# Fitting a minibinder to the RNA polymerase omega subunit

The surface this binder covers is mostly helical: a strip of nonpolar side chains bordered by charged ones. It belongs to the DNA-directed RNA polymerase subunit omega from Pseudomonadota.

Target sequence: MARITVEDCLDHIPNIFEMVLVAAKRARRLAHGSDPMVELKNDKPTVLALREISDGLINSSILEETEEPETEDILQAELSNDNQPLK

Starting binder, 70 residues: SRAMKLRIARIIIEMLRESPEYADVFIDIMESLERSPPVSGRNKRRLKQLRNVIKADPGDAEGIKKVILQ

Predicted complex (target, then binder):
């Protein structure tokens, strides 16, 4: 697979710093166990996140999901009542 | 737009405040982008500036904001 190119990422997220922000949020989710949307290829979470952006699989909407007020998660609170993960 | 840049800066600043380990994540991402041709000379310089500010002090909210707004 081709390497990550900044131009491919900018086609999907035109602001370089917004792209860095989106990649960082996604990389943390990947490090905490979220499933990658691309092949692992022995890549660390930061590279995986950049590959997902380059392929158009994630975008700036992740910023709105994770700016999460707890009140926005009322529906998720229903689901998480039985899900009490140990730290 | 400037409003968007301010929002991006605020989110980055708060992420670093809440989770200091994000500094390494941001730095790693920016280094990856700097090595990924073709990156424009302007974007490479902007990435290097932000990486250096975060590396020196991830709590430097003013420095982070200045780089993003430029």
């Amino acid at each position: 697979m081709a390497r990550i190119t900044v131009e491919d990422c900018l086609d999907h997220i035109p602001n370089i710093f917004e792209m860095v922000l989106v990649a960082a949020k996604r990389a943390r989710r990947l490090a905490h166990g979220s499933d990658p949307m691309v092949e692992l290829k022995n890549d660390k979470p930061t590279v995986l996140a950049l590959r997902e952006i380059s392929d158009g699989l994630i975008n700036s909407s992740i910023l709105e999901e994770t700016e999460e007020p707890e009140t926005e998660d009322i529906l998720q609170a229903e689901l998480s009542n039985d899900n009490q993960p140990l730290k | 737009s400037r409003a968007m840049k301010l929002r991006i800066a605020r989110i980055i600043i708060e992420m670093l405040r809440e989770s200091p380990e994000y500094a390494d994540v941001f730095i790693d991402i920016m280094e990856s982008l700097e090595r990924s041709p073709p990156v424009s000379g302007r974007n490479k310089r902007r990435l290097k500036q932000l990486r250096n500010v975060i590396k020196a002090d991830p709590g430097d909210a003013e420095g982070i904001k200045k780089v993003i707004l430029q």

Target Phe17, Val20, Leu21 and Ala24 form the middle of the strip, with Glu18, Lys25 and Arg28 along its border. Binder helices 1 and 2 cover much of it, while helices 3 and 4 meet the Phe17 end.

Every structure here is a computed model, and every binding effect is predicted from those models rather than measured. Each step edits the reference, meaning the best binder so far, and only an improvement replaces it.

## Around target Phe17 and Leu21

Problem 1. What's M15W, in helix 1, likely to do to binding?

Solution. Likely nothing, so the start remains the reference. Binder Met15 rests against target Leu21 and Lys25. Tryptophan keeps both and reaches target Leu63, while binder Val67 loses touch with target Phe17. The extra reach brings no net benefit.

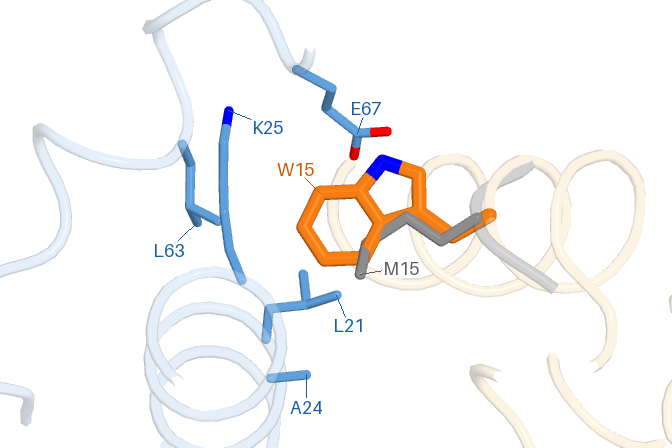
M15W beside target Leu21, Lys25 and Leu63, with the old side chain gray, the new one orange and target residues blue. Throughout, dashed lines are the polar contacts of just the one model drawn; the description keeps to bonds found in a majority of the models.

Problem 2. How would L47Y, in helix 3, change the binder's engagement with the target?

Solution. Predicted engagement is about the same, and the edit is dropped. Binder Leu47 touches target Ile16. Tyrosine also hydrogen-bonds to that residue's backbone and spreads onto target Phe17 and Val20. The contacts do not explain why these additions fail to help.

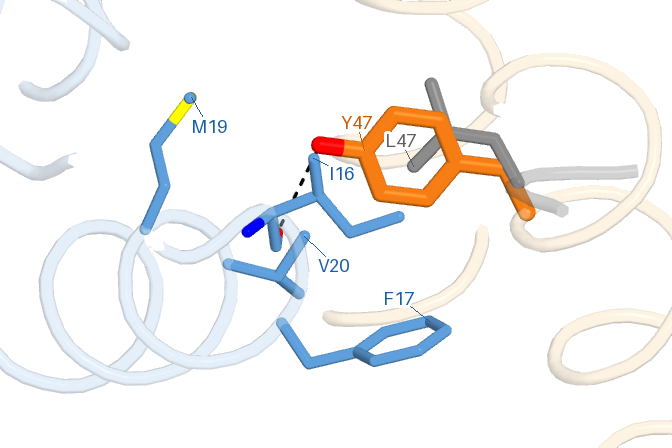
L47Y with target Ile16, Phe17 and Val20.

Problem 3. Would the I12F variant, in helix 1, hurt the binder's grip?

Solution. No, it is predicted to improve it, and becomes the reference. Binder Ile12 reaches only target Leu21, whereas phenylalanine covers Phe17 and Val20 too. The broad ring probably buries more of the nonpolar strip, outweighing the lost contact between binder Val67 and target Phe17.

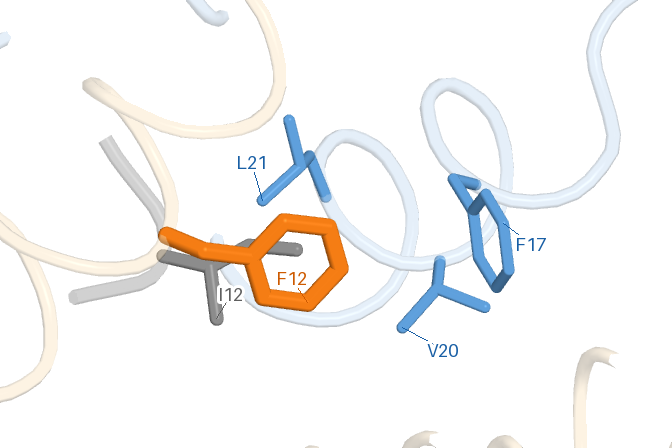
I12F with target Phe17, Val20 and Leu21.

Problem 4. What's I11R, in helix 1, likely to do to binding?

Solution. Likely very little; the reference stays. Like the isoleucine, arginine lies against target Leu21, and its longer chain also meets target Leu63 and hydrogen-bonds to its backbone. Binder Ser19 meanwhile loses its hydrogen bond to target Arg28, which may offset the gain.

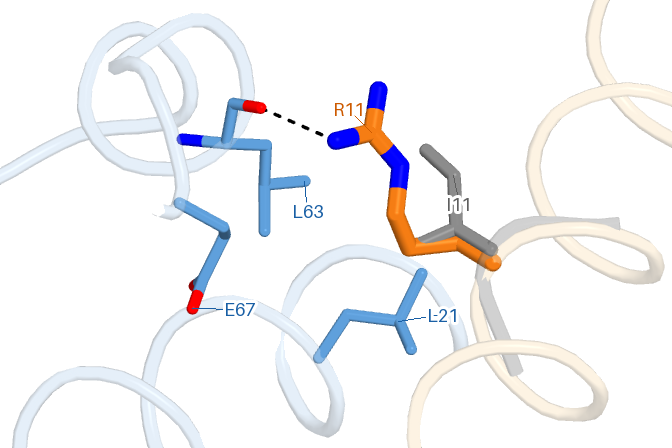
I11R with target Leu21, Leu63 and Glu67.

## The central strip and its flanks

Problem 5. How would I8L+F12D+I29G, across helices 1 and 2, change engagement?

Solution. It greatly weakens predicted engagement and is discarded. In the reference, binder Ile8 and Phe12 cover target Phe17 and Leu21, and binder Ile29 nestles among target Val20, Ala23, Ala24, Thr46 and Leu50. The variant cannot be placed reliably, so its contacts are unknown. Aspartate plausibly brings charge onto a greasy surface, while glycine removes packing and may loosen the helix, but no edit is isolated.

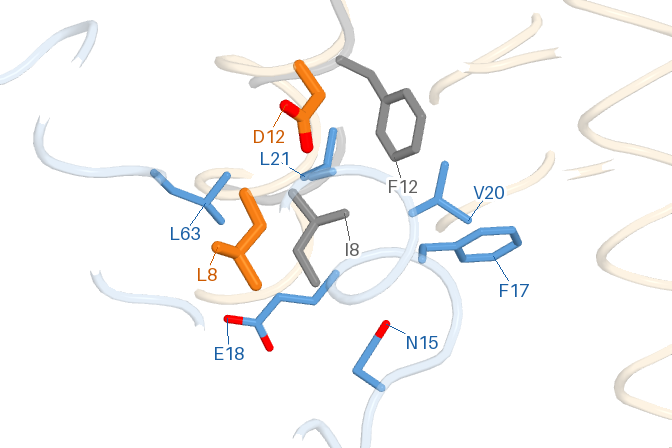
I8L+F12D near target Phe17, Val20 and Leu21, with the variant laid onto the earlier design's pose.

Problem 6. Would I11R+V25Y+S32I, across helices 1 and 2, hurt the grip?

Solution. No, the modelled grip improves, and all three edits enter the reference. Binder Arg11 keeps target Leu21, adding Leu63 and a salt bridge to Glu64. Binder Tyr25 extends from target Ala24, valine's partner, to Ala27 and Arg28. Binder Ile32 settles against target Leu50, which serine only grazes. Binder Glu21 also gains bonds to target Arg28 and His32. Since I11R alone is neutral, the benefit probably needs one or both helix 2 edits.

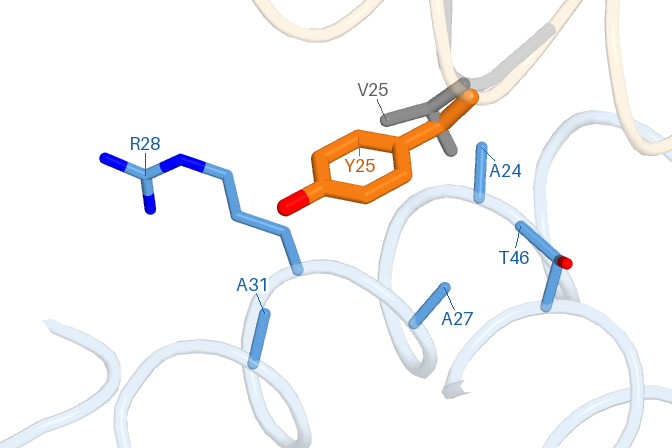
V25Y with target Ala24, Ala27 and Arg28.

Problem 7. What's E18V+Y22K+L33R, across helices 1 and 2, likely to do to binding?

Solution. Likely diminish it sharply, so the reference stands. Binder Tyr22 lies across target Ala24, Lys25 and Arg28; lysine keeps only Arg28, setting two positive charges together. Binder Leu33 sits among target Val6, Met19 and Leu50; arginine loses Leu50 and brings charge there, despite hydrogen-bonding to the backbone of target Ile4 and Thr5. Either edit could be costly. E18V removes a like charge near target Glu67 but makes no lasting contact.

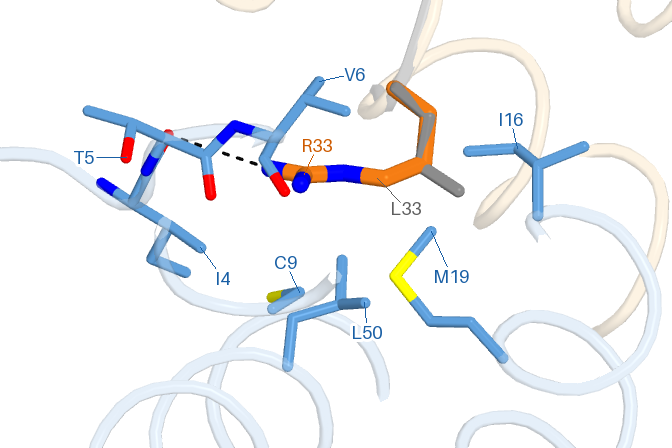
L33R with target Ile4, Thr5, Val6, Met19 and Leu50.

Problem 8. How would R7L+F12D+I29L, across helices 1 and 2, change engagement?

Solution. Computed engagement is far weaker, and the edits are dropped. R7L removes a salt bridge to target Glu18. Binder Asp12 gives up target Phe17 and Val20, and neighbouring binder Ile8 slips off target Phe17 and Leu21. Binder Leu29 keeps its site except for target Val20. F12D, shared with step 5, is a natural suspect, because a carboxylate is costly to bury against nonpolar groups.

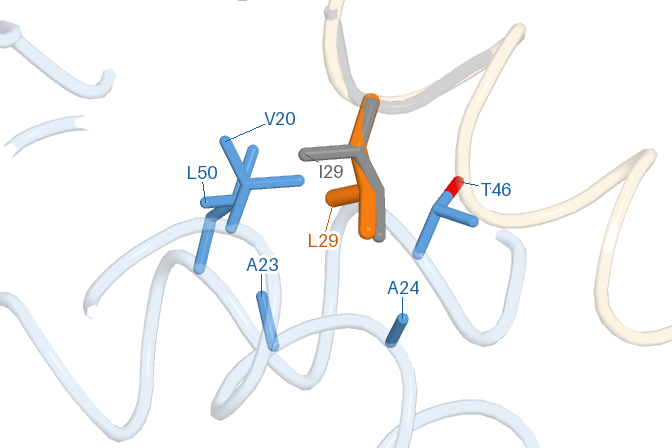
I29L with target Val20, Ala23, Ala24, Thr46 and Leu50.

## The edge near target Leu63

Problem 9. Would the R11K variant, in helix 1, hurt the grip?

Solution. No, binding is expected to hold steady, and the reference keeps Arg11. Lysine preserves the contacts with target Leu21 and Leu63, but loses the salt bridge to target Glu64 and sits near the positive Lys25. That bridge apparently contributes little.

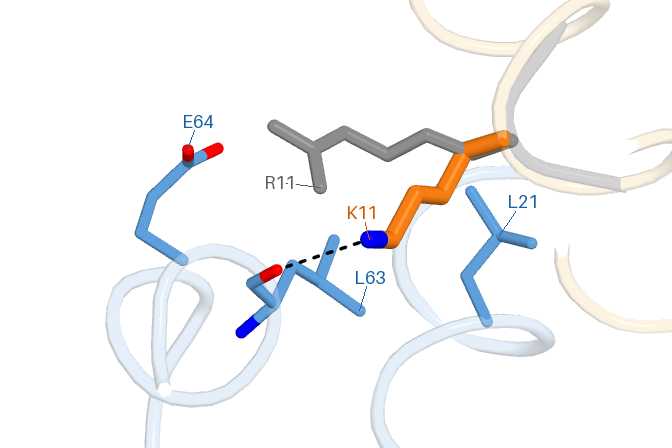
R11K with target Leu21, Leu63 and Glu64.

Problem 10. What's I8R+R11F+M15A, all in helix 1, likely to do to binding?

Solution. Likely nothing much, so none is kept. Binder Arg8 trades target Phe17 for Asn15 and a salt bridge to Glu18. Binder Phe11 still covers target Leu21 and Leu63, without arginine's polar bonds, and binder Ala15 falls short of target Lys25. This edge seems tolerant, although gains and losses may cancel.

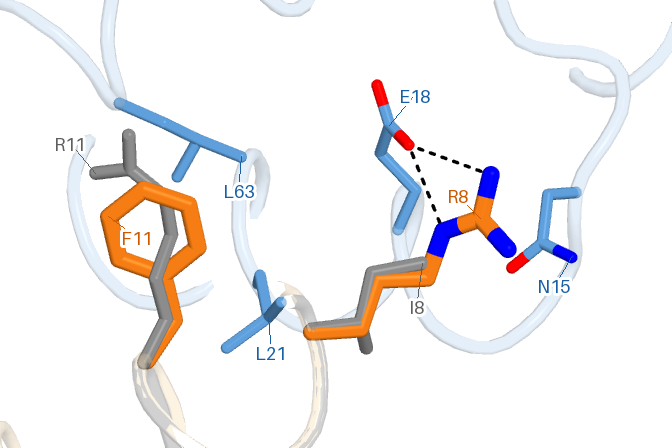
I8R+R11F near target Asn15, Glu18, Leu21 and Leu63, with the old binder laid onto the new pose.

## Around target Arg28

Problem 11. How would Y22E+S36W+I68V, in helix 2, the following loop and helix 4, change engagement?

Solution. It weakens predicted engagement, and the reference stays. Binder Glu22 forms a salt bridge with target Arg28 but gives up tyrosine's broad cover of Ala24, Lys25 and Arg28. Binder Trp36 reaches target Ile4, Val6 and Leu50, where serine only brushes Val6, and binder Val68 retains target Phe17. Losing the tyrosine ring is a plausible cause, though the other edits may contribute.

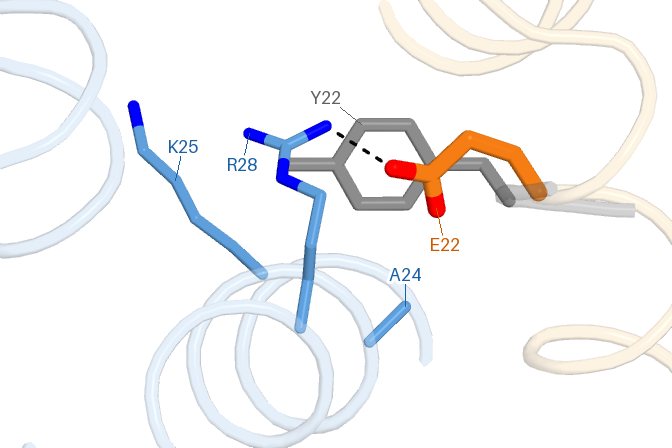
Y22E with target Ala24, Lys25 and Arg28.

Problem 12. Would R11S+E21L+Y25L, across helices 1 and 2, hurt the grip?

Solution. No, predicted binding holds about level, leaving the reference in place. Binder Ser11 keeps only target Leu21. E21L retains contact with target Arg28 but loses the salt bridge there and the hydrogen bond to His32. Binder Leu25 leaves target Ala24 yet still meets Ala27 and Arg28. A new salt bridge from binder Glu18 to target Arg28 may compensate.

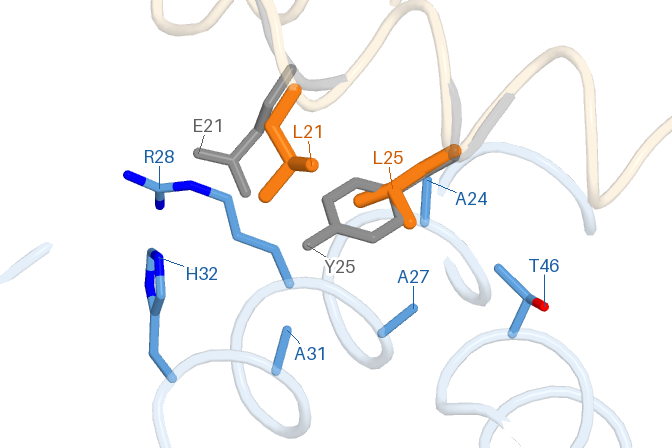
Y25L+E21L with target Ala24, Ala27, Arg28 and His32.

Problem 13. What's Y25F, in helix 2, likely to do to binding?

Solution. Likely nothing, so binder Tyr25 stays. Both rings lie over target Ala24, Ala27 and Arg28, and phenylalanine also touches Thr46. The tyrosine hydroxyl appears dispensable.

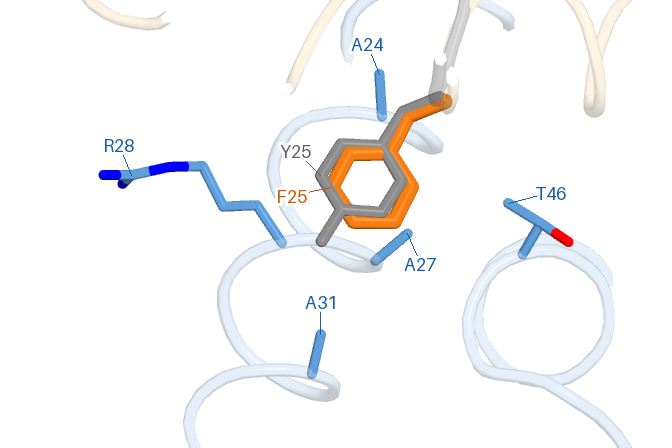
Y25F with target Ala24, Ala27, Arg28 and Thr46.

## The helix 2 face and the outer rim

Problem 14. How would E14L+I29L+K66A, in helices 1, 2 and 4, change engagement?

Solution. Modelled engagement is essentially unchanged, as is the reference. Binder positions 14 and 66 make no lasting target contact before or after. Binder Leu29 meets the same target residues as isoleucine, consistent with their similar size and nonpolar character.

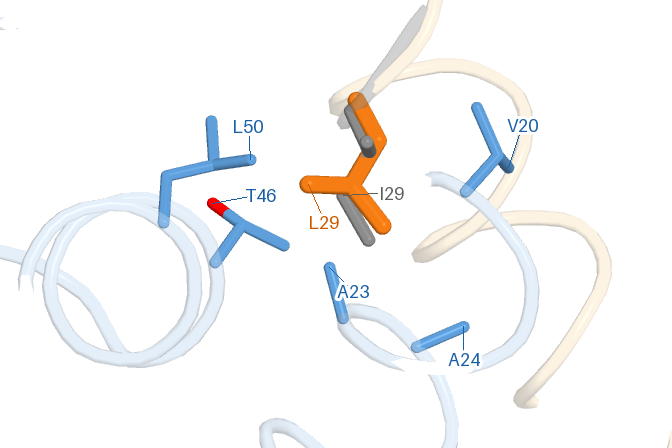
I29L among target Val20, Ala23, Ala24, Thr46 and Leu50.

Problem 15. Would E21I+Y22T+F26W, all in helix 2, hurt the grip?

Solution. Yes, it is predicted to weaken binding severely, and is discarded. Binder Ile21 loses glutamate's links to target Arg28 and His32. Binder Thr22 only skims target Arg28, and binder Trp26 keeps target Val20 and Leu21 but leaves Ala24. Uncovering the target from Ala24 to Arg28 probably matters, though the blame cannot be divided among the edits.

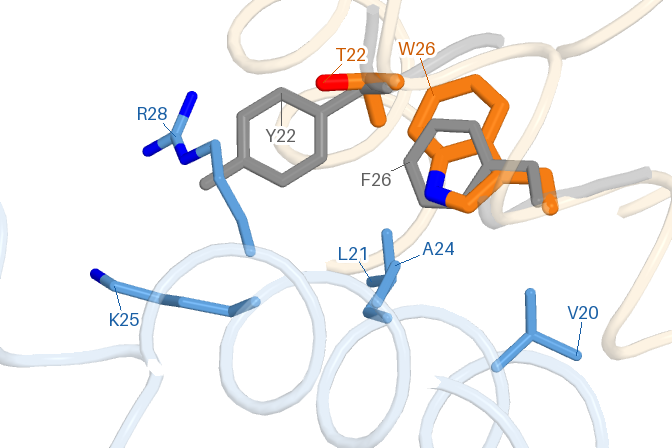
F26W+Y22T with target Val20, Leu21, Ala24 and Arg28.

Problem 16. What's R11K+E18V+N43V, in helices 1 and 3, likely to do to binding?

Solution. Likely very little, and nothing carries forward. Binder Lys11 behaves as in step 9. Binder Val18 replaces a like-charge encounter with target Glu67 by simple contact, and binder Val43 touches target Ile16 as asparagine does. Relieving that repulsion seems to offer little, perhaps because water already screens it.

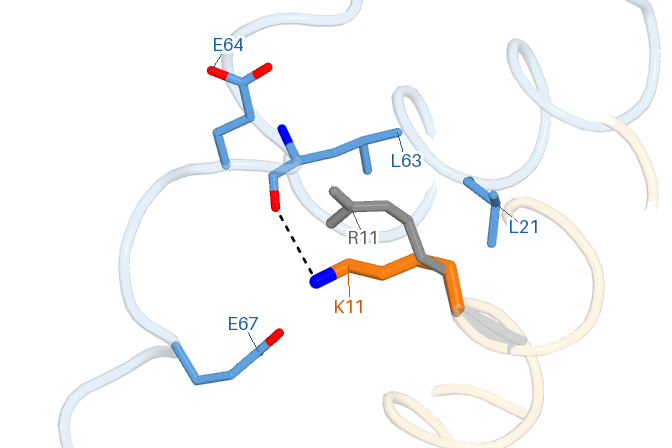
R11K beside target Leu21, Leu63, Glu64 and Glu67.

Problem 17. How would E18D+D28N+I32L, across helices 1 and 2, change engagement?

Solution. Predicted engagement stays about the same, and the reference holds. The shorter binder Asp18 no longer crowds target Glu67. Binder Asn28 loses the salt bridge to target Lys44 but keeps the hydrogen bond to Thr46. Binder Leu32 adds target Val47 to Leu50, while binder Ile29 loses target Leu50. These conservative swaps seem to preserve what matters.

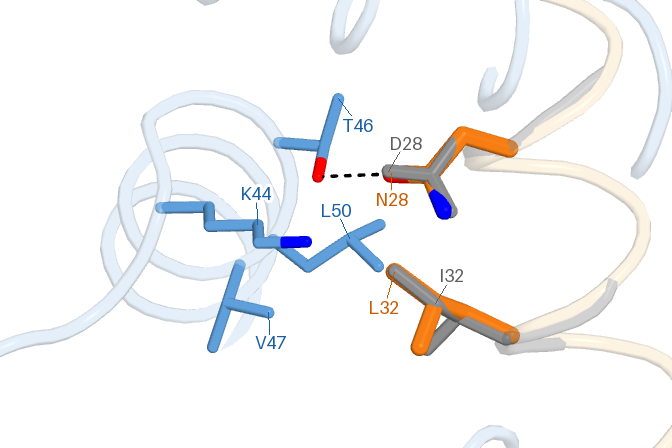
I32L+D28N with target Lys44, Thr46, Val47 and Leu50.

Problem 18. Would I29L alone, in helix 2, hurt the grip?

Solution. No, binding is expected to hold steady, and binder Ile29 stays. Either side chain fits among target Val20, Ala23, Ala24, Thr46 and Leu50. This suggests that the large loss in step 8 comes from F12D, R7L or the combination.

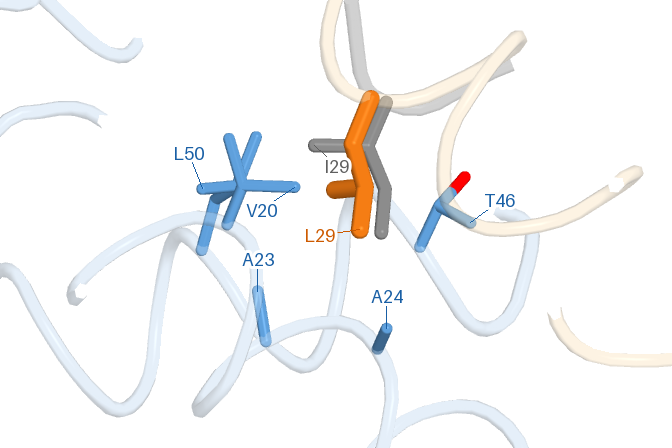
I29L beside target Val20, Ala23, Ala24, Thr46 and Leu50.

## The whole interface

The best design overall is the reference from step 6. It carries I11R+I12F+V25Y+S32I and is predicted to bind far better than the start, with a confidently modelled interface.

Final sequence: SRAMKLRIARRFIEMLRESPEYADYFIDIMEILERSPPVSGRNKRRLKQLRNVIKADPGDAEGIKKVILQ

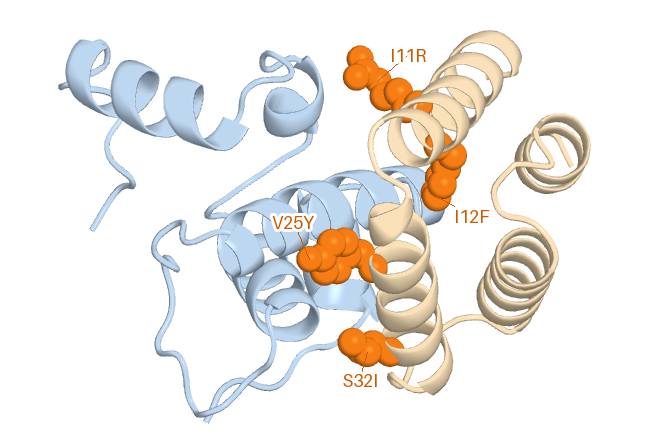
The final complex, with the target pale blue, the binder pale orange and side chains that differ from the start as orange spheres.

The predictions favor broad nonpolar cover of the target's central strip. The clearest case is phenylalanine at binder position 12, over target Phe17, Val20 and Leu21. Binder Tyr22, Phe26 and Leu33 also appear to carry the interface, though they are only ever changed alongside other edits. Binder positions 29 and 32 suit isoleucine or leucine, and position 25 suits tyrosine, phenylalanine or probably leucine, each long enough to reach target Ala27 and Arg28. Binder positions 11, 15 and 18 allow more variety, and extra contacts there need not help.

The predictions favor avoiding charge at binder positions 12 and 33, glycine at 29, and small or charged replacements for Tyr22, all warnings inferred from combined edits. Against this target, keeping the nonpolar center covered appears to count for more than adding a salt bridge at the rim.